# Editing a nanobody against a Rhodospirillales nucleotidyl transferase domain

A phenylalanine on a helix, beside a leucine and a pair of loop glycines, marks this site on a polymerase nucleotidyl transferase domain-containing protein from Rhodospirillales. The structures and binding outcomes here are all computed, with no measurements behind them.

Target sequence, possibly one domain of the protein: MLKPGQVYVGEMKERRRPARGRPNVVDVTLRVPADKVEAVKSYAGRVSRQRQSITRDEVMAALRAHADIFRRFGVKGASLFGSVVRDEARPMSDVDLMVEFLPGQPGGLFRYVELKHALEGVLGRPVDLITKNNIKPRLKARILAECLPVFGDEVCEP

Starting nanobody: QVQLQESGGGTVQPGGSLKLSCSAAPEPGFIILDMGWFRQAPGQEREFVAGIYWRGGSAYYADSVKGRFTISRDNAMNAVYLQMNSVKAEDTAVYYCAAVVMMRRGGRLVLEIYWGQGTQVTVSS

Predicted starting complex, target first:
Amino acid sequence: MLKPGQVYVGEMKERRRPARGRPNVVDVTLRVPADKVEAVKSYAGRVSRQRQSITRDEVMAALRAHADIFRRFGVKGASLFGSVVRDEARPMSDVDLMVEFLPGQPGGLFRYVELKHALEGVLGRPVDLITKNNIKPRLKARILAECLPVFGDEVCEP
Amino acid sequence: QVQLQESGGGTVQPGGSLKLSCSAAPEPGFIILDMGWFRQAPGQEREFVAGIYWRGGSAYYADSVKGRFTISRDNAMNAVYLQMNSVKAEDTAVYYCAAVVMMRRGGRLVLEIYWGQGTQVTVSS
């Protein structure tokens, strides 16, 4: 039972060879002002999510649930590739996303960066955003072979 | 780092004109790619207004301001300007200068948006 104004995260314990799954997770107990309890819990949750591996299915579900972001920025089609598609993403891996825009979109670099930031907000981790037109030729075949559509028109075809 | 300083805000009558200015002071290793303006009215999200490609000088605008606002630049002065004409009550907002900046972080080139502190524009009779 936690006392009022106390946030339980757990107590730290040393591990020489931790079990599978989450070997670097420890418990911490803090005393915080009562009016800051939710802020501290929110911060701990964000940090913990950043350290978890993200699965392909979780990324797909999150992106499909927020299709309005793609529409708002004039995206014609979007596809996932890279380590997340292969289910090899590390806790700090970027999510690789290839997009194609409608003609005249996104309307400049500010809107491009805003799209990137909105997607990072949805996924809770960095997004590496590229356009189909800007893929280096030597990487194109590999990217297209592992490409997994998440929004709109097919961008995985040559 | 990039420091951005706005000026030129104030009160203007509907149908009037106002010119905003912004100067940029990038540190070595920070390359400005685009400069522009955003605005935020009370209770609303910050929204894009206008931008300009720093090298080529091509300008781009939000639909709500096309034909009324003009963005321009002076590369020698590291400055960007927003000429606001035919202003409307809905143009009332805090206007923020912004820059898309390229920098090296951990061996990678990354893009970030840097913001000024904002300048108030009020359209009132």
């Amino acid at each position: 039972m936690l006392k009022p104004g106390q946030v339980y995260v757990g107590e730290m314990k040393e591990r020489r060879r931790p079990a599978r799954g989450r070997p670097n997770v420890v418990d911490v107990t803090l005393r915080v002002p009562a009016d800051k309890v939710e802020a501290v819990k929110s911060y701990a949750g964000r940090v913990s999510r950043q350290r978890q591996s993200i699965t392909r299915d979780e990324v797909m579900a999150a992106l499909r649930a927020h299709a309005d972001i793609f529409r708002r920025f004039g995206v014609k089609g979007a596809s996932l590739f890279g380590s997340v598609v292969r289910d090899e993403a590390r806790p700090m891996s970027d999510v690789d996303l290839m997009v194609e825009f409608l003609p005249g979109q996104p309307g400049g670099l500010f809107r491009y960066v805003e799209l990137k930031h909105a997607l990072e907000g949805v996924l809770g981790r960095p997004v590496d955003l590229i356009t189909k037109n800007n893929i280096k030729p030597r990487l194109k075949a590999r990217i297209l072979a592992e490409c997994l559509p998440v929004f709109g028109d097919e961008v995985c075809e040559p | 780092q990039v420091q951005l300083q706005e000026s030129g805000g104030g009160t203007v009558q509907p149908g009037g004109s106002l010119k905003l200015s912004c100067s940029a002071a990038p540190e070595p290793g920070f390359i400005i790619l685009d400069m522009g303006w955003f605005r935020q009215a009370p209770g609303q999200e910050r929204e894009f207004v206008a931008g300009i490609y720093w090298r080529g000088g091509s300008a781009y605008y939000a639909d709500s301001v096309k034909g009324r606002f003009t963005i321009s630049r002076d590369n020698a002065m590291n400055a960007v300007y927003l000429q606001m004409n035919s202003v409307k009550a809905e143009d009332t907002a805090v206007y923020y200068c912004a820059a898309v900046v390229m920098m090296r972080r951990g061996g990678r080139l990354v893009l970030e948006i840097y913001w000024g502190q904002g300048t108030q524009v009020t359209v009132s009779s």

Numbering is sequential along each chain, not by an antibody scheme. Initially, the binder's L33, D34, F38, Y60, A98, V100, L111 and I113 cover the target's G107, G108, L109, F110, V113 and E114. Binder R108 forms a salt bridge with target D94. Each step edits the best binder so far, called the parent.

## L33N + M35R

What happens when two hydrophobic CDR1 residues turn polar?

The variant is predicted to bind more tightly and becomes the parent. N33 rests on target L109 as leucine did, and R35, like methionine, only grazes target F110. New hydrogen bonds join binder D34 to the target's L109 backbone and binder Y53 to its G108 backbone. These may explain the gain, but this step cannot separate the edits.

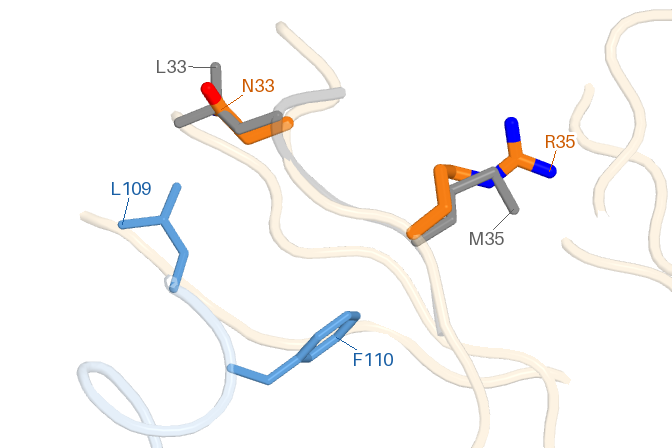
L33N + M35R near target L109 and F110, with the old binder laid onto the new pose, old side chains gray, new ones orange and target residues blue. Throughout, dashed lines are the polar contacts of just the one model drawn; the text follows the consensus of the predictions, so the two can differ.

## N33S + D34Y

How does CDR1 fare with a serine and a tyrosine?

Predicted affinity is far lower, and no reliable pose emerges. In the parent, both residues lie against target L109, and D34 also touches F110. Losing the carboxylate's bond to the L109 backbone is a plausible cause, though serine may contribute.

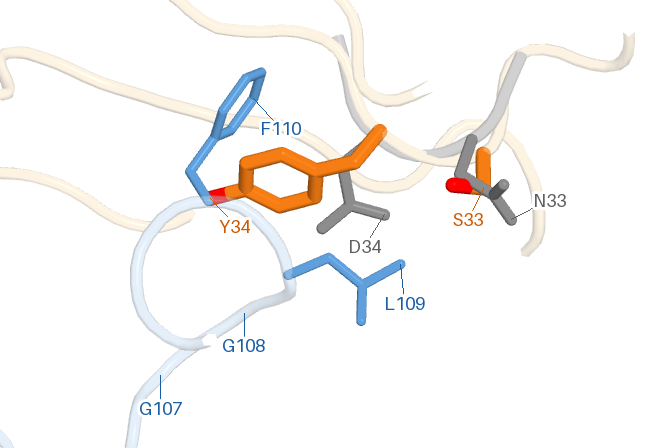
N33S + D34Y laid onto the parent's pose, near target G107, G108, L109 and F110.

## G36K

What does lysine do in place of a CDR1 glycine?

The calculation strongly disfavors it and cannot place the binder confidently. G36 only brushes target F110, so a long, charged side chain probably crowds either that ring or the nanobody's own fold.

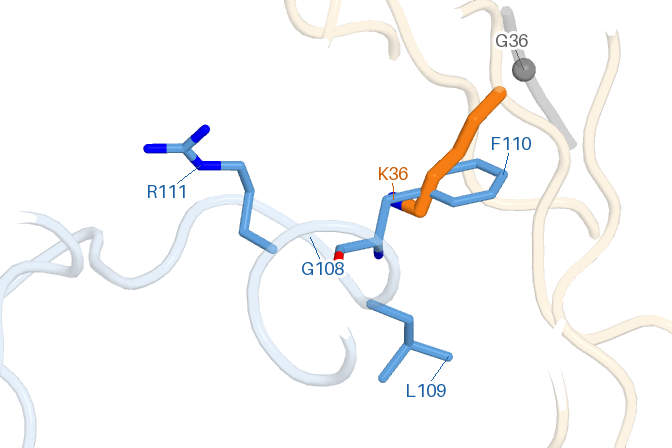
G36K laid onto the parent's pose, near target L109, F110 and R111.

## R35S + L111A

What follows from shortening one side chain in CDR1 and another in CDR3?

This is expected to be a much weaker binder, with no dependable pose. Binder L111 lies against target Y112 in the parent, a contact alanine may be too short to keep. R35 hardly meets target F110, but its loss could matter too.

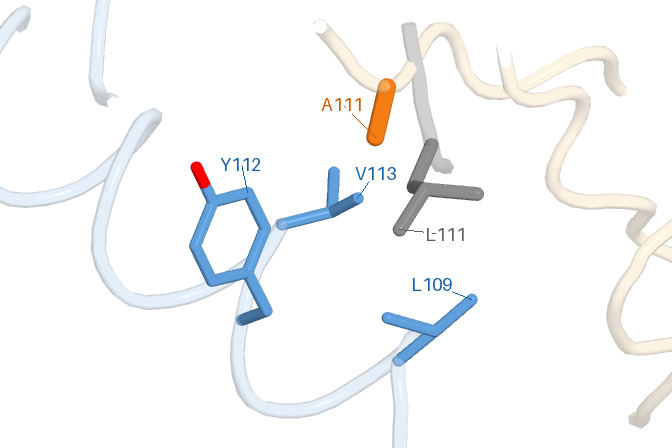
L111A with target L109, Y112 and V113.

## A99Y + L111Y

How do two tyrosines in CDR3 compare with the parent?

The pair is expected to hurt binding. Y99, like alanine, only skims target F110, while binder Y111 meets target L109 instead of Y112. The pose moves, separating binder F38 from target E114 and breaking binder Y60's hydrogen bond to the L109 backbone. The added bulk may force this rearrangement.

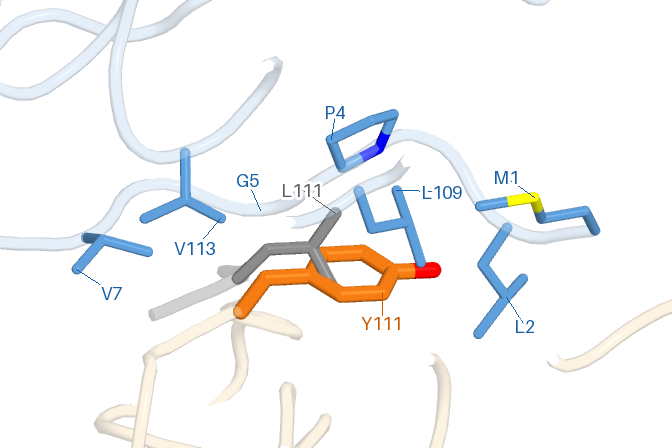
L111Y with nearby target residues, including L109 and V113.

## D34G + Y60F

What if CDR1 loses a carboxylate and CDR2 a hydroxyl?

The variant is predicted to bind far more weakly, and its placement is uncertain. In the parent, both D34 and Y60 hydrogen-bond to the target's L109 backbone, and Y60 covers target G107, G108 and F110. The edits remove both polar groups, so either or both could be responsible.

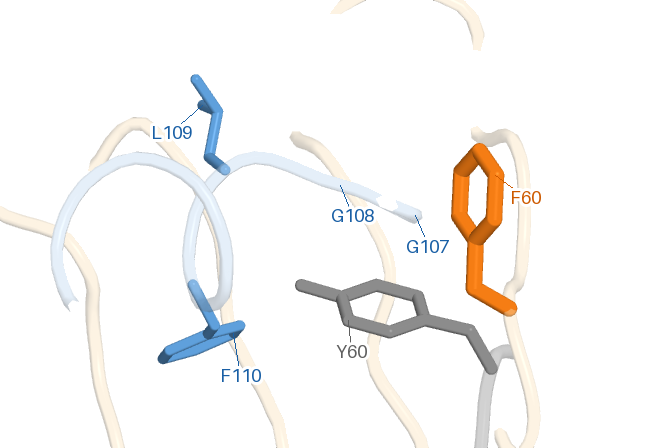
Y60F with target G107, G108, L109 and F110.

## N33L

What does restoring leucine in CDR1 do?

Predicted affinity is higher, making this the new parent. Both side chains contact target L109, but leucine is presumably the better hydrophobic partner. The gain comes although binder Y53 and Y60 lose their bonds to the target backbone and Y60 leaves target F110.

The binder now differs from the start only by M35R, so that edit is favored on its own. Its glancing contact does not explain why.

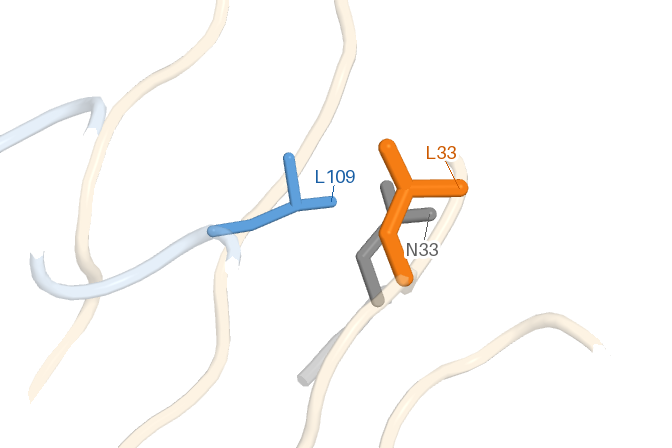
N33L beside target L109.

## V100T

How does a CDR3 valine compare with the similarly shaped threonine?

Threonine is disfavored by the calculation. V100 touches target L109, F110 and V113, whereas T100 keeps only the first two. The pose shifts, bringing binder L111 onto target L109 and ending binder R108's packing against target D128. A hydroxyl probably suits this nonpolar patch less than a methyl does.

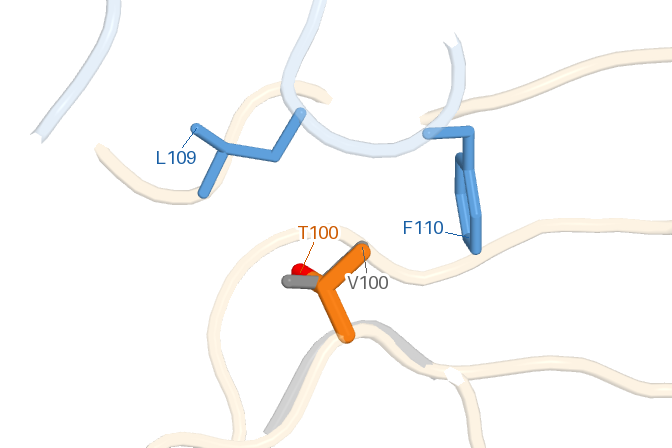
V100T near target L109 and F110, with the old binder laid onto the new pose.

## D34E + V101A + M102R

What comes of a longer acid in CDR1 alongside two CDR3 edits?

Together they are expected to help binding, and all three carry forward. E34 keeps aspartate's hydrogen bond to the target's L109 backbone and its contacts with L109 and F110. Binder positions 101 and 102 have no lasting target contact before or after, and binder Y53 leaves target G107 and G108. The contacts do not account for the gain, and no single edit can claim it.

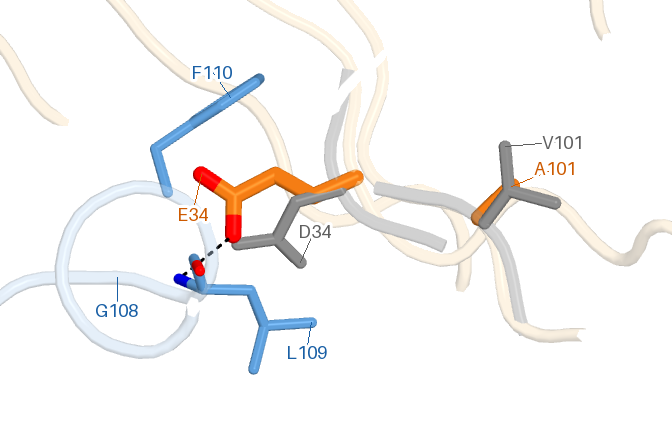
D34E + V101A near target G108, L109 and F110.

## E34T + R108K

What if CDR1's acid becomes threonine and a CDR3 arginine becomes lysine?

Predicted affinity falls sharply. T34 still touches target L109 and F110 but lacks the backbone hydrogen bond. Binder R108 bridges target D94, D96 and D128; lysine reaches only D94 and D128 and loses the accompanying packing. Arginine's broad guanidinium group seems better suited to three carboxylates, although either loss could drive the result.

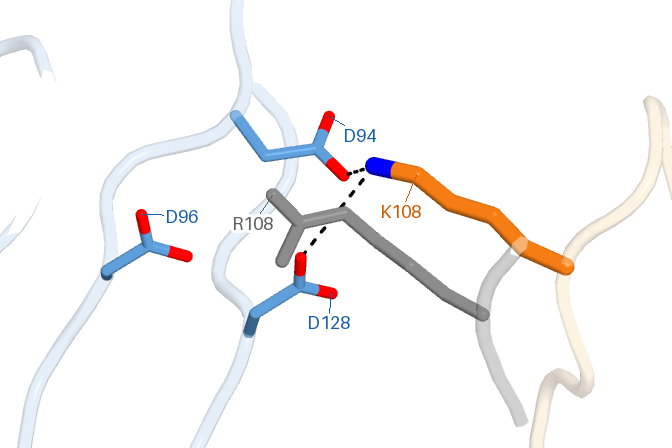
R108K with target D94, D96 and D128.

## S58G

What does removing a small CDR2 side chain do?

Predicted affinity is essentially unchanged, so the parent stays. Neither serine nor glycine maintains contact with the target, which likely explains the indifference.

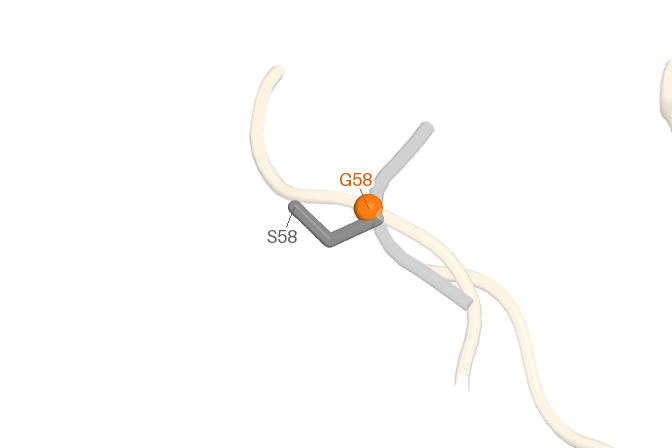
S58G, with no target residue close enough to draw.

## L33I + A98K + R105W

How does a branched CDR1 swap fare with lysine and tryptophan in CDR3?

The result is expected to be a far weaker binder. I33 stays on target L109, and K98 keeps alanine's contact with target F110 while adding a salt bridge to E114. W105 trades arginine's bridge to target D94 for packing on V40 and Y43.

The binder shifts, its F30 reaching target K36 and its F48 and Y60 reaching target P106, while its R108 loses target D96 and D128. The new contacts apparently cannot repay the disruption at the aspartates.

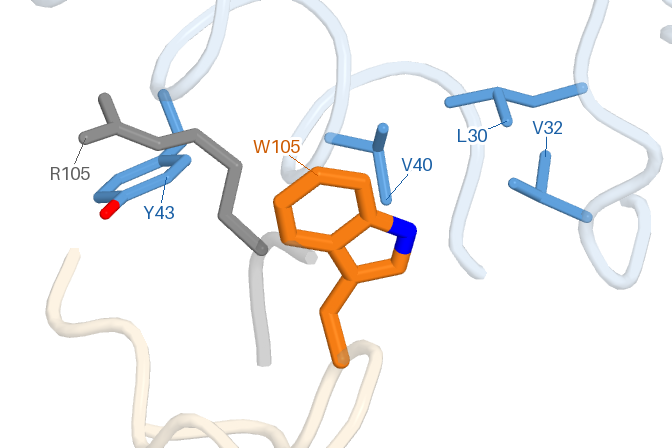
R105W near target L30, V32, V40 and Y43, with the old binder laid onto the new pose.

## L33I + E34L + G36W

What do three hydrophobic replacements in CDR1 bring?

They are strongly disfavored, and the model finds no trustworthy pose. The parent's L33 and E34 both meet target L109, and leucine cannot reproduce glutamate's hydrogen bond. Tryptophan may also crowd the space near target F110, as suspected for lysine at binder position 36.

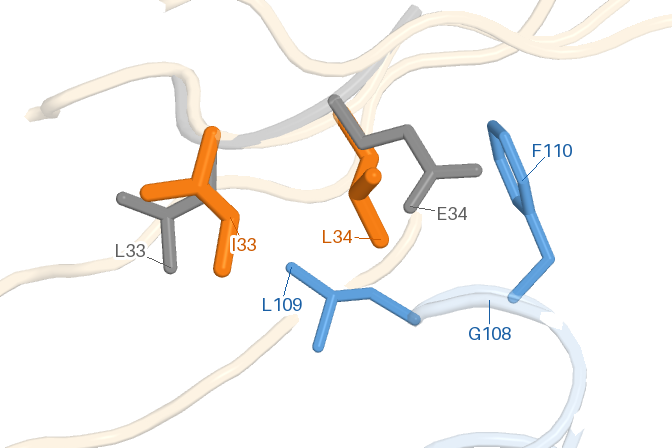
L33I + E34L laid onto the parent's pose, near target G108, L109 and F110.

## W54I + S58G

What happens when two CDR2 side chains shrink together?

The variant is predicted to bind about as tightly as the parent, which is retained. Neither position holds a target contact in either design, so tryptophan's ring appears dispensable here.

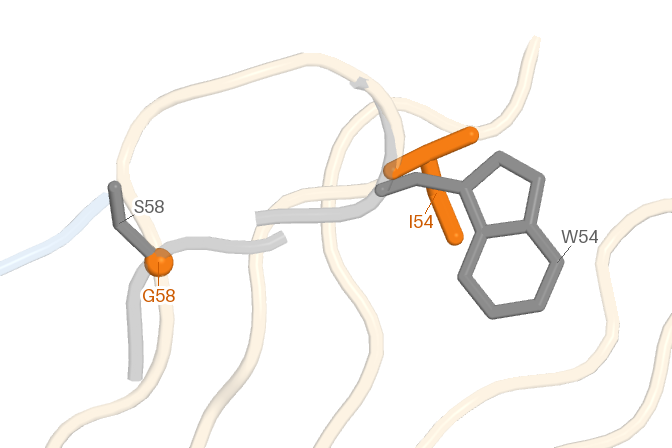
W54I + S58G, with no target residue near enough to show.

## R35K + E112Q

What is the effect of swapping a CDR1 base and neutralizing a CDR3 acid?

The variant is predicted to bind more weakly. K35, like arginine, scarcely reaches target F110. Binder E112 forms a salt bridge with target K116 and a hydrogen bond with H117; glutamine loses both and merely brushes target V113. The missing charge is a likely cause, though R35K is not tested alone.

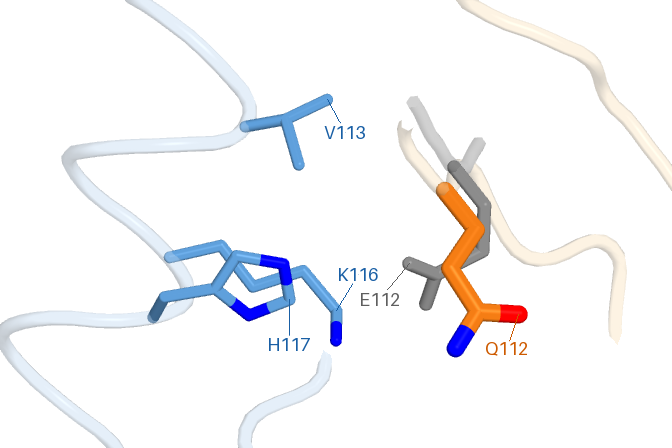
E112Q with target V113, K116 and H117.

## What this target wants from a binder

The best design carries D34E + M35R + V101A + M102R. It is predicted to bind far more tightly than the start, with a confidently modelled interface.

Its sequence: QVQLQESGGGTVQPGGSLKLSCSAAPEPGFIILERGWFRQAPGQEREFVAGIYWRGGSAYYADSVKGRFTISRDNAMNAVYLQMNSVKAEDTAVYYCAAVARMRRGGRLVLEIYWGQGTQVTVSS

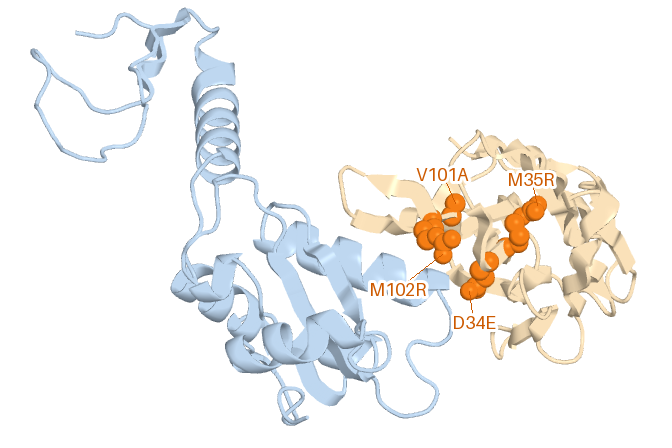
The final complex, with the target pale blue, the binder pale orange and side chains that differ from the start as orange spheres.

The predictions favor nonpolar cover for target L109, F110, Y112 and V113. Binder L33 and V100 are each preferred to a polar alternative, and F38, Y53, A98, L111 and I113 complete the patch, with Y60 over target G107 and G108.

Around this patch, they favor an acid at binder position 34 to bond with the target's L109 backbone, arginines at 105 and 108 for the target's aspartates, and glutamate at 112 for target K116 and H117. These preferences are inferred from combined edits. Arginine is also favored over methionine at binder position 35, while 54 and 58 tolerate the replacements tried.

The calculations argue against bulk at binder position 36, polarity at 100, and combinations that resize L111 or sacrifice those charged contacts.